# Nanobody replacements at the surface of cytochrome c

Target, cytochrome c class I from Cyanobacteriota: MISLKNLKKNLTAFLLILTLAFVEIATNSQIAIADTATNPATAAEVFTANCAGCHINGSNIIRRGKNLKQKALKKYGMDSIANISNLVTNGKGIMPAYKNRLSEQQIIDVSAYVLSQAETDWK

Starting nanobody, numbered sequentially along the chain: EVQLVESGGGLVQAGGSLGLSCSASGLIISKYIMGWYRQAPGKQREFVARIFGGGTTNYADTVKGRFTISRDNAKNTVYLQMNSLKPEDTAVYYCSSLGARLEYYWGQGTLVTVSS

Folding the sequences together gives this model.
């Protein structure tokens, strides 16, 4: 006799699983919504919109030797995420500061993008 | 092998001050975005402070004006000075490094307990 006790046991276990899944979905959705509620542009899109006017394909149309190629980055101490992110944040000379135009995460992400592109010579 | 080792945690009265240190080995801190995060029991790890190359800093709103991140590149060490401590600052504090591939390294953490 598969008893009412077994059915009640399975129903309570099923309800507990549903409540746990709902809590996980709600907390995960809330965390995911908070983490993705902004529409962060991809690093490539940020670069295109903000940087490519002067730095297309890793160049520098103003200071040609201070380009974004691997050699120049190493020569000028810009082959680090700390230094590129600081430069993008604060600007230098005619390069504008982005601390009020891009989120801190966008600045970090576009800085990593530059380093990644330099490794492949912007191909 | 990268290692980040935090020290300076302990028990402190509300309104007090505490200084944390993070000694790094296996990386040169001036090439990384160095930072502090904290995790209170039952909560997610949260951002506290970070320092970029050239010394630019950023803080969570909850700690602005009370906490100061700094570094000594010669000692390969990052610091967090915490002033005007509140019971809500009770957490395990983690030193972090963020590299060019957006990779994080973490220390083992140091416990800060702020008693009322």

All structures and binding outcomes here are computed predictions, not measurements.

## The CDR3 and CDR2 loops

Problem: Is the Gly99Asn, Leu102Tyr mutant predicted to bind better, worse or the same as the reference, the best design so far (here the starting nanobody)?

Solution: Much worse. In the reference's CDR3, Gly99 grazes target Ile81 and Leu102 rests on target Ala112. Both replacements add bulk and polarity beside these hydrophobic residues, which may explain why the mutant has no reliable docked position.

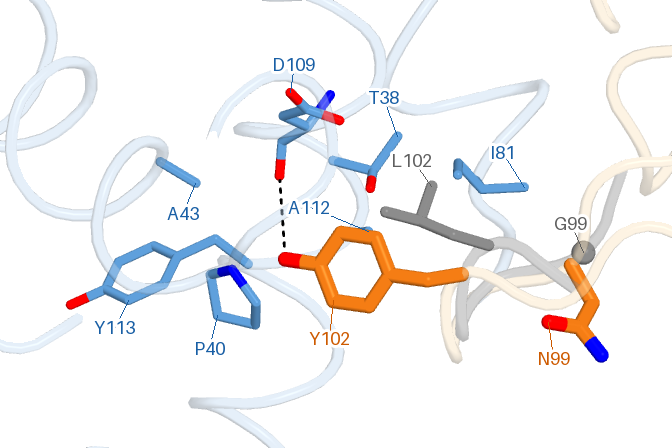
Leu102Tyr and Gly99Asn near target Ile81 and Ala112, with old side chains gray, new ones orange and target residues blue. Dashes in these pictures mark polar contacts in a single prediction; some don't hold up in repeat predictions, and the text doesn't count them.

Problem: Does Gly53Ser with Ala100Ser help or hurt predicted binding?

Solution: It hurts badly. The backbone of Gly53 in CDR2 hydrogen-bonds to the target's Ala82 backbone and to its Asn86, a close approach that a side chain might obstruct. Ala100 in CDR3 leans on target Leu115, a poor partner for a hydroxyl. The model cannot place this mutant with confidence.

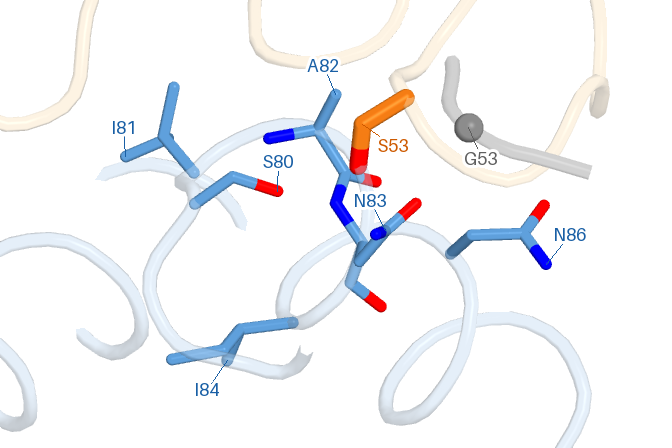
Gly53Ser overlaid on the reference pose, near target Ala82 and Asn86.

Problem: Are Phe52Val and Gly99Asp tolerated without loss of predicted affinity?

Solution: No, much is lost, along with any dependable pose. The CDR2 ring of Phe52 covers target Ser85, Asn86 and Glu104, a span probably too wide for valine. Aspartate at binder position 99 could also force a charge against target Ile81.

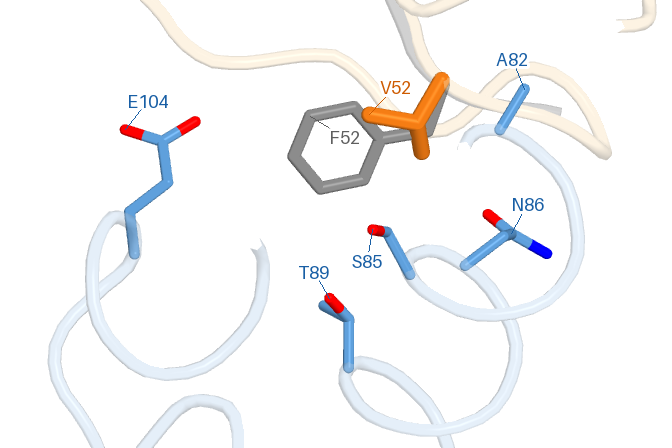
Phe52Val overlaid on the reference pose, near target Ser85, Asn86 and Glu104.

Problem: Is the Phe52Gln, Leu98Phe mutant expected to hold the target as well as before?

Solution: No, far less well, and its placement is uncertain. Glutamine reaches further than valine but also lacks the flat face of binder Phe52. In CDR3, Leu98 sits against target Ile108, where a rigid ring may not fit. Either replacement could be responsible.

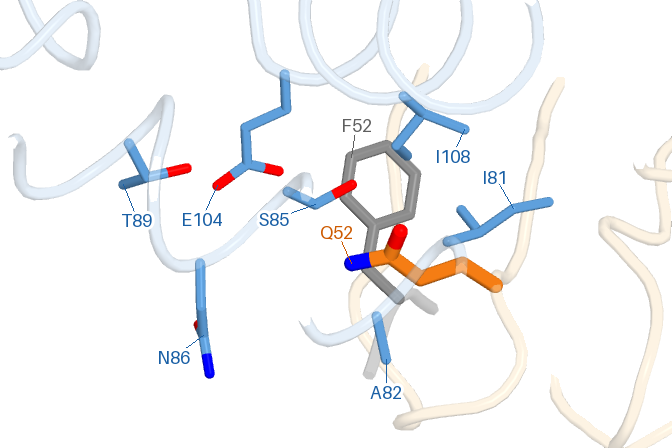
Phe52Gln with target Ser85, Asn86, Glu104 and Ile108.

Problem: Which direction does predicted binding move with Gly53Ala and Leu102Phe?

Solution: Steeply downward, with no settled pose. Even a methyl group at binder position 53 might disturb the backbone bond to target Ala82. Phenylalanine keeps binder position 102 hydrophobic, but presents a broader shape to target Ala112.

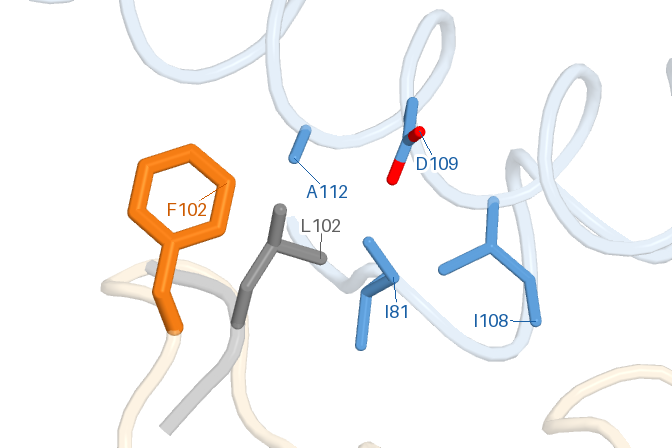
Leu102Phe overlaid on the reference pose, near target Ile108 and Ala112.

Problem: Would Arg50Lys with Leu102Asn disrupt modelled binding?

Solution: Yes, severely, leaving no trustworthy complex. Arg50 in CDR2 forms a salt bridge with target Glu104 and lies against both it and Ile108. Lysine keeps the charge but loses the flat guanidinium group, while asparagine offers target Ala112 a polar amide in place of leucine.

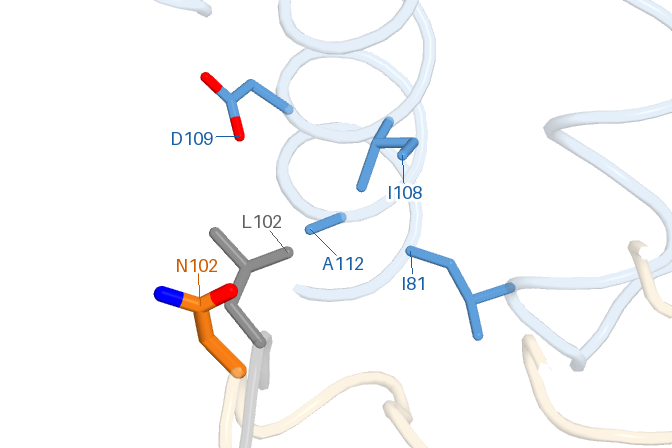
Leu102Asn overlaid on the reference pose, near target Asp109 and Ala112.

Problem: Is the Ala100Leu, Leu102Asn mutant predicted to be better, worse or the same as the reference?

Solution: Far worse, with docking unresolved. A larger hydrophobic residue at binder position 100 could in principle cover more of target Leu115. It may instead crowd the site, or any benefit may be masked by losing the leucine against target Ala112.

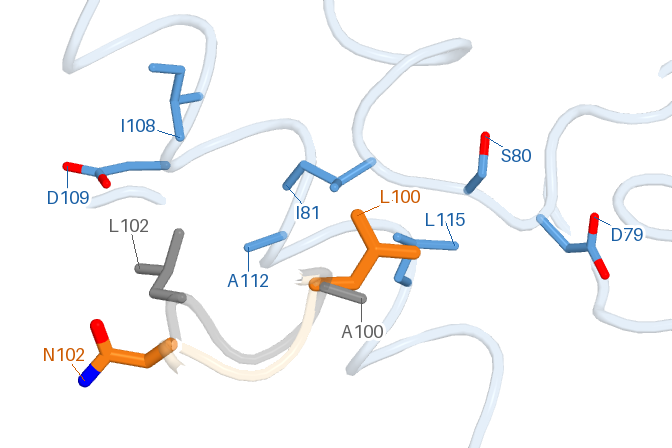
Leu102Asn and Ala100Leu overlaid on the reference pose, near target Ala112 and Leu115.

## The CDR2 turn and neighbouring CDR1

Problem: Does Ile28Thr with Gly54Pro help or hurt in the predictions?

Solution: It hurts greatly, and no convincing pose emerges. Ile28 in CDR1 has no lasting target contact, and Gly54 in CDR2 only brushes target Asn83 and Asn86. Proline restricts the backbone, so it may reshape the turn that holds the hydrogen-bonding Gly53.

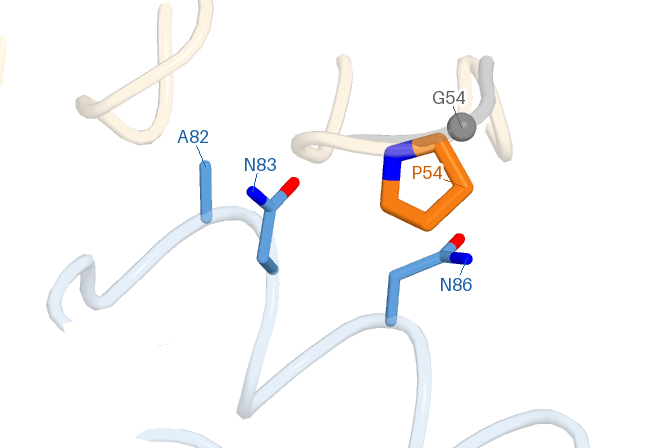
Gly54Pro overlaid on the reference pose, near target Ala82, Asn83 and Asn86.

Problem: Are Phe52Arg and Gly53Tyr tolerated without loss of computed affinity?

Solution: No, the loss is large and the pose undetermined. Arginine might seem a partner for target Glu104, but it gives up the ring lying on target Ser85 and Asn86. Tyrosine also adds considerable bulk where the binder's backbone meets target Ala82.

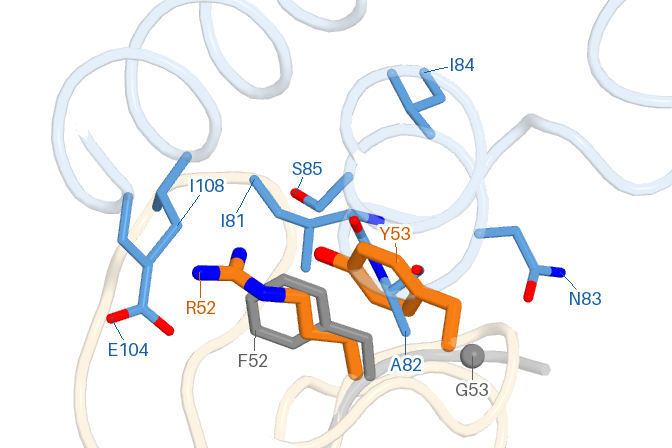
Phe52Arg and Gly53Tyr overlaid on the reference pose, near target Ala82, Ser85 and Glu104.

Problem: Does the Ser30Gly, Leu102Ile mutant hold on as well as before in the model?

Solution: No, it does much worse and finds no clear position. Ser30 in CDR1 only skims target Ser80, Ala82 and Asn83. Glycine may loosen that loop, or isoleucine's branching may suit target Ala112 poorly. The contacts alone do not explain so large a drop.

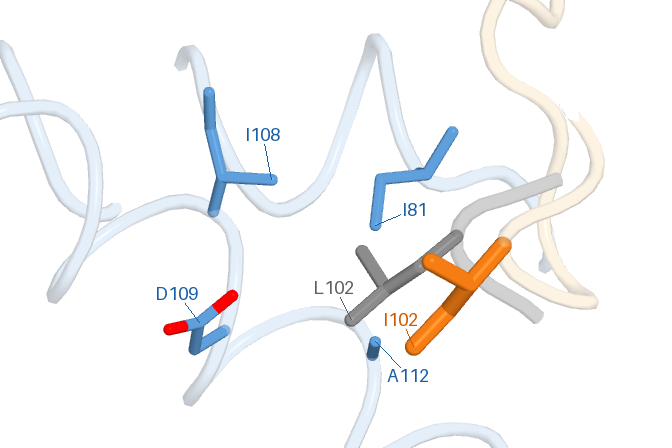
Leu102Ile overlaid on the reference pose, near target Ile108 and Ala112.

Problem: Which way does expected binding move with Tyr32Leu and Arg50His?

Solution: Sharply downward, with no credible docking. Tyr32 in CDR1 touches target Ile81 and Ala82 only lightly. Histidine is shorter than arginine and mostly uncharged, so it probably cannot maintain the salt bridge to target Glu104.

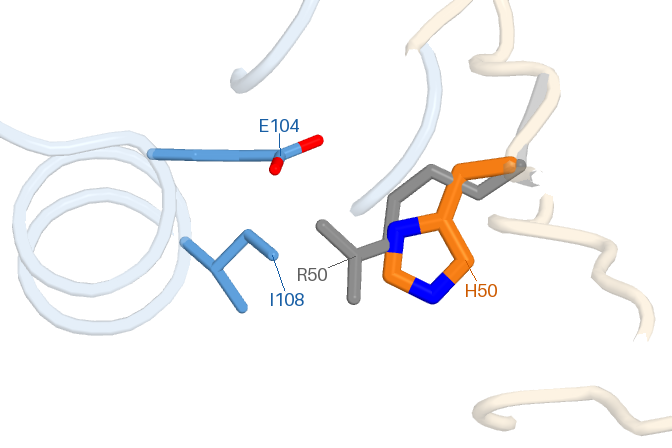
Arg50His overlaid on the reference pose, near target Glu104 and Ile108.

Problem: Would Ser30Leu with Gly54Ala disrupt predicted binding?

Solution: Yes, heavily, and the mutant cannot be placed reliably. Both original binder residues make only glancing contacts, including with target Asn83, so lost contacts explain little. As with proline, the CDR2 turn may need a backbone shape that glycine adopts more easily.

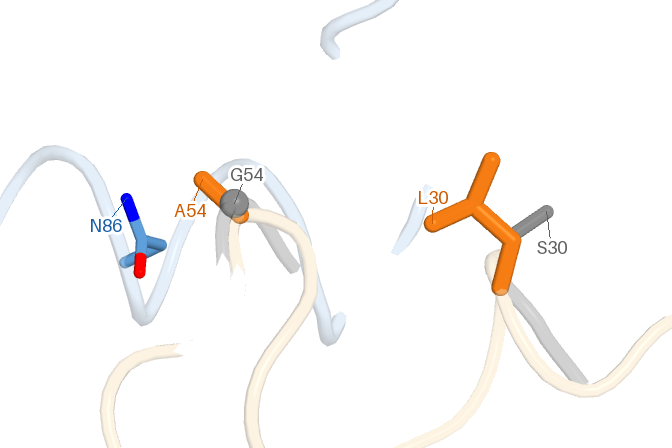
Ser30Leu and Gly54Ala with target Asn86.

## The target's helices and the rim of the interface

Problem: Is the Ile29Phe, Phe52Tyr mutant predicted to bind better, worse or the same as the reference?

Solution: Much better. Tyr52 keeps a ring on target Ser85 and Asn86 and packs against Ile108 instead of Glu104. Position 29 in CDR1 makes no steady contact before or after, but nearby Lys31 gains a salt bridge to target Asp79 and a backbone hydrogen bond to target Ala82. Phe29 may help seat that loop, though the two effects cannot be separated. Both replacements carry forward into the new reference.

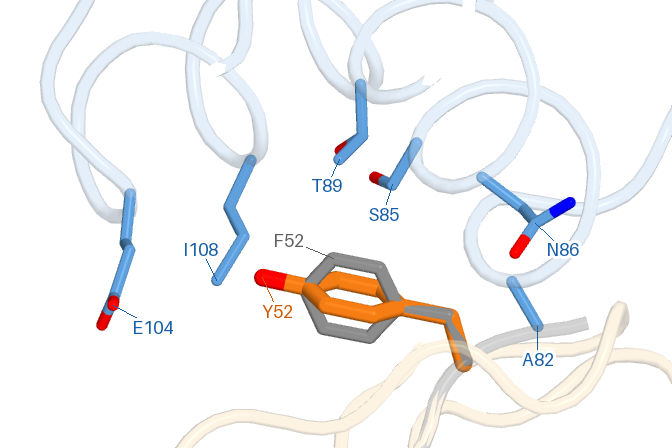
Phe52Tyr with target Ser85, Asn86, Glu104 and Ile108.

Problem: Does Gly53Ala with Arg101Glu help or hurt modelled binding?

Solution: It hurts a great deal, and the pose becomes doubtful. Alanine again may crowd the backbone bond to target Ala82. Arg101 in CDR3 forms a salt bridge with target Glu119, and glutamate would turn that attraction into repulsion.

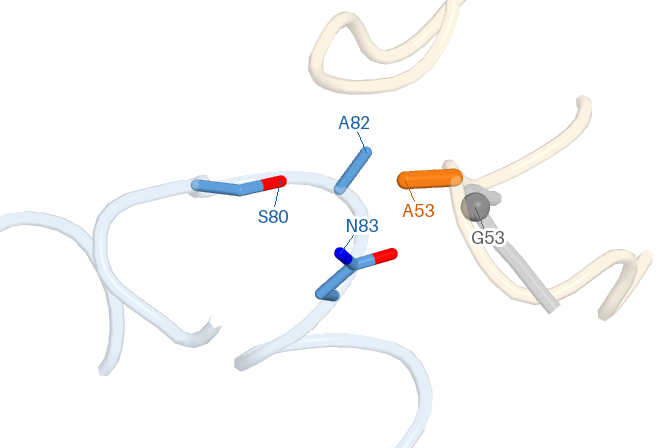
Gly53Ala overlaid on the reference pose, near target Ser80, Ala82 and Asn83.

Problem: Are Tyr32Arg and Ala100Phe tolerated without loss of predicted affinity?

Solution: No, it falls far, and no firm pose remains. Binder Tyr32 scarcely meets target Ala82, but its ring may support the binder's own loops. Phenylalanine, like leucine earlier, may be too large for the place Ala100 occupies against target Leu115.

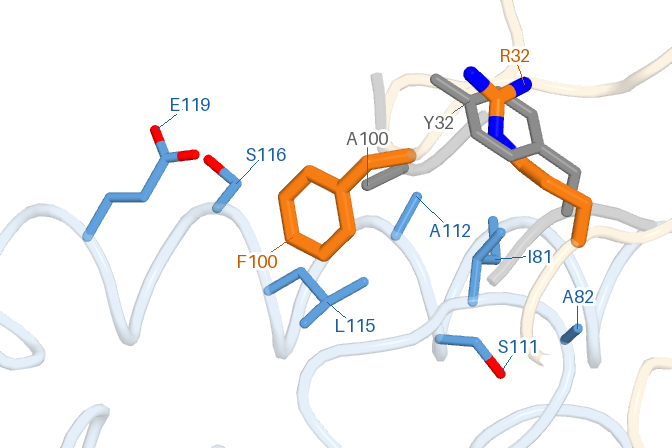
Ala100Phe and Tyr32Arg overlaid on the reference pose, near target Ala82 and Leu115.

Problem: Is the Ile28Thr, Asn58Ser mutant expected to hold the target as well as before?

Solution: Yes, and even better. In CDR2, Ser58 keeps the hydrogen bond to target Glu104 but sheds asparagine's packing against it. Binder Arg50 and Tyr52 now pack on that glutamate, and Tyr52 also hydrogen-bonds to it, perhaps because serine leaves more room. Thr28 makes no steady contact, and its share is unknown, but its presence here points to Gly54Pro as the likelier cause of the earlier loss. This mutant becomes the reference.

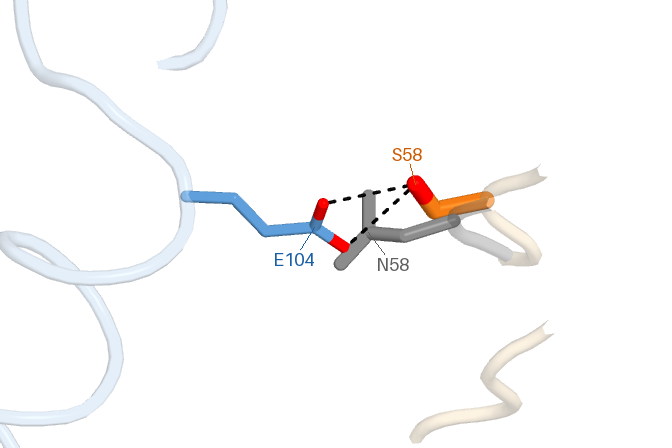
Asn58Ser with target Glu104.

Problem: Which direction does computed binding move with Ser30Gln and Gly55Tyr?

Solution: Nowhere; it stays about flat. Binder Gln30 skims target Ser80 and Ala82 just as serine does, while Tyr55 in CDR2 loses glycine's faint contact with target Asn86. Both side chains probably find room at the rim. The reference is unchanged.

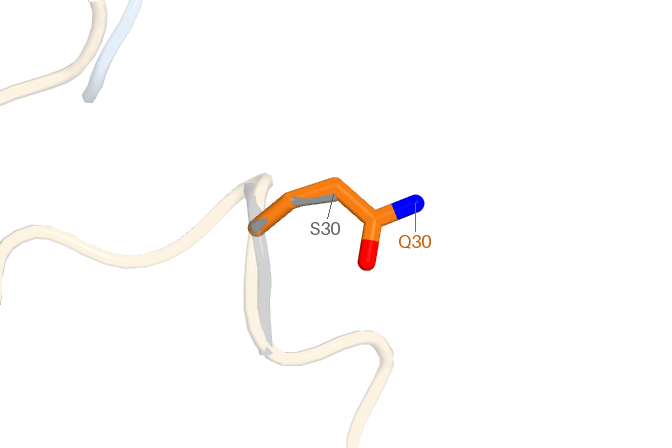
Ser30Gln, with no target residue close enough to be drawn.

## The whole interface

The best design carries Ile28Thr, Ile29Phe, Phe52Tyr and Asn58Ser, and is predicted to bind far better than the start, with a confidently modelled interface.

Its sequence: EVQLVESGGGLVQAGGSLGLSCSASGLTFSKYIMGWYRQAPGKQREFVARIYGGGTTSYADTVKGRFTISRDNAKNTVYLQMNSLKPEDTAVYYCSSLGARLEYYWGQGTLVTVSS

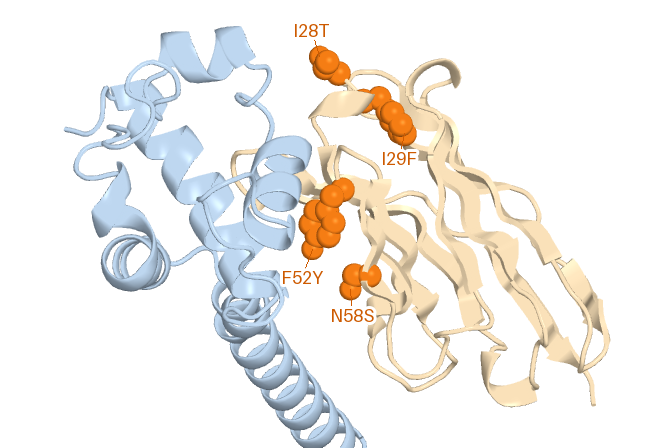
The final complex, target pale blue and binder pale orange, with side chains that differ from the start as orange spheres.

The predictions favor a binder that surrounds target Glu104 with a positive Arg50, an aromatic Tyr52 and a small hydrogen-bonding Ser58. They favor glycine at binder position 53, whose backbone bonds to target Ala82 and Asn86, with Thr56 bonding to target Asn86 and Asn90. Binder Ile33, Leu98 and Leu102 supply aliphatic packing across target Ile81, Ala82, Ile108 and Ala112, while positive Lys31 and Arg101 meet target Asp79 and Glu119.

Every mutant pairs two replacements, so the cautions are inferences. The predictions favor avoiding side chains at binder positions 53, 54 and 99, extra bulk at 100, non-aromatic residues at 52, and departures from Tyr32, Arg50, Arg101 or the two CDR3 leucines.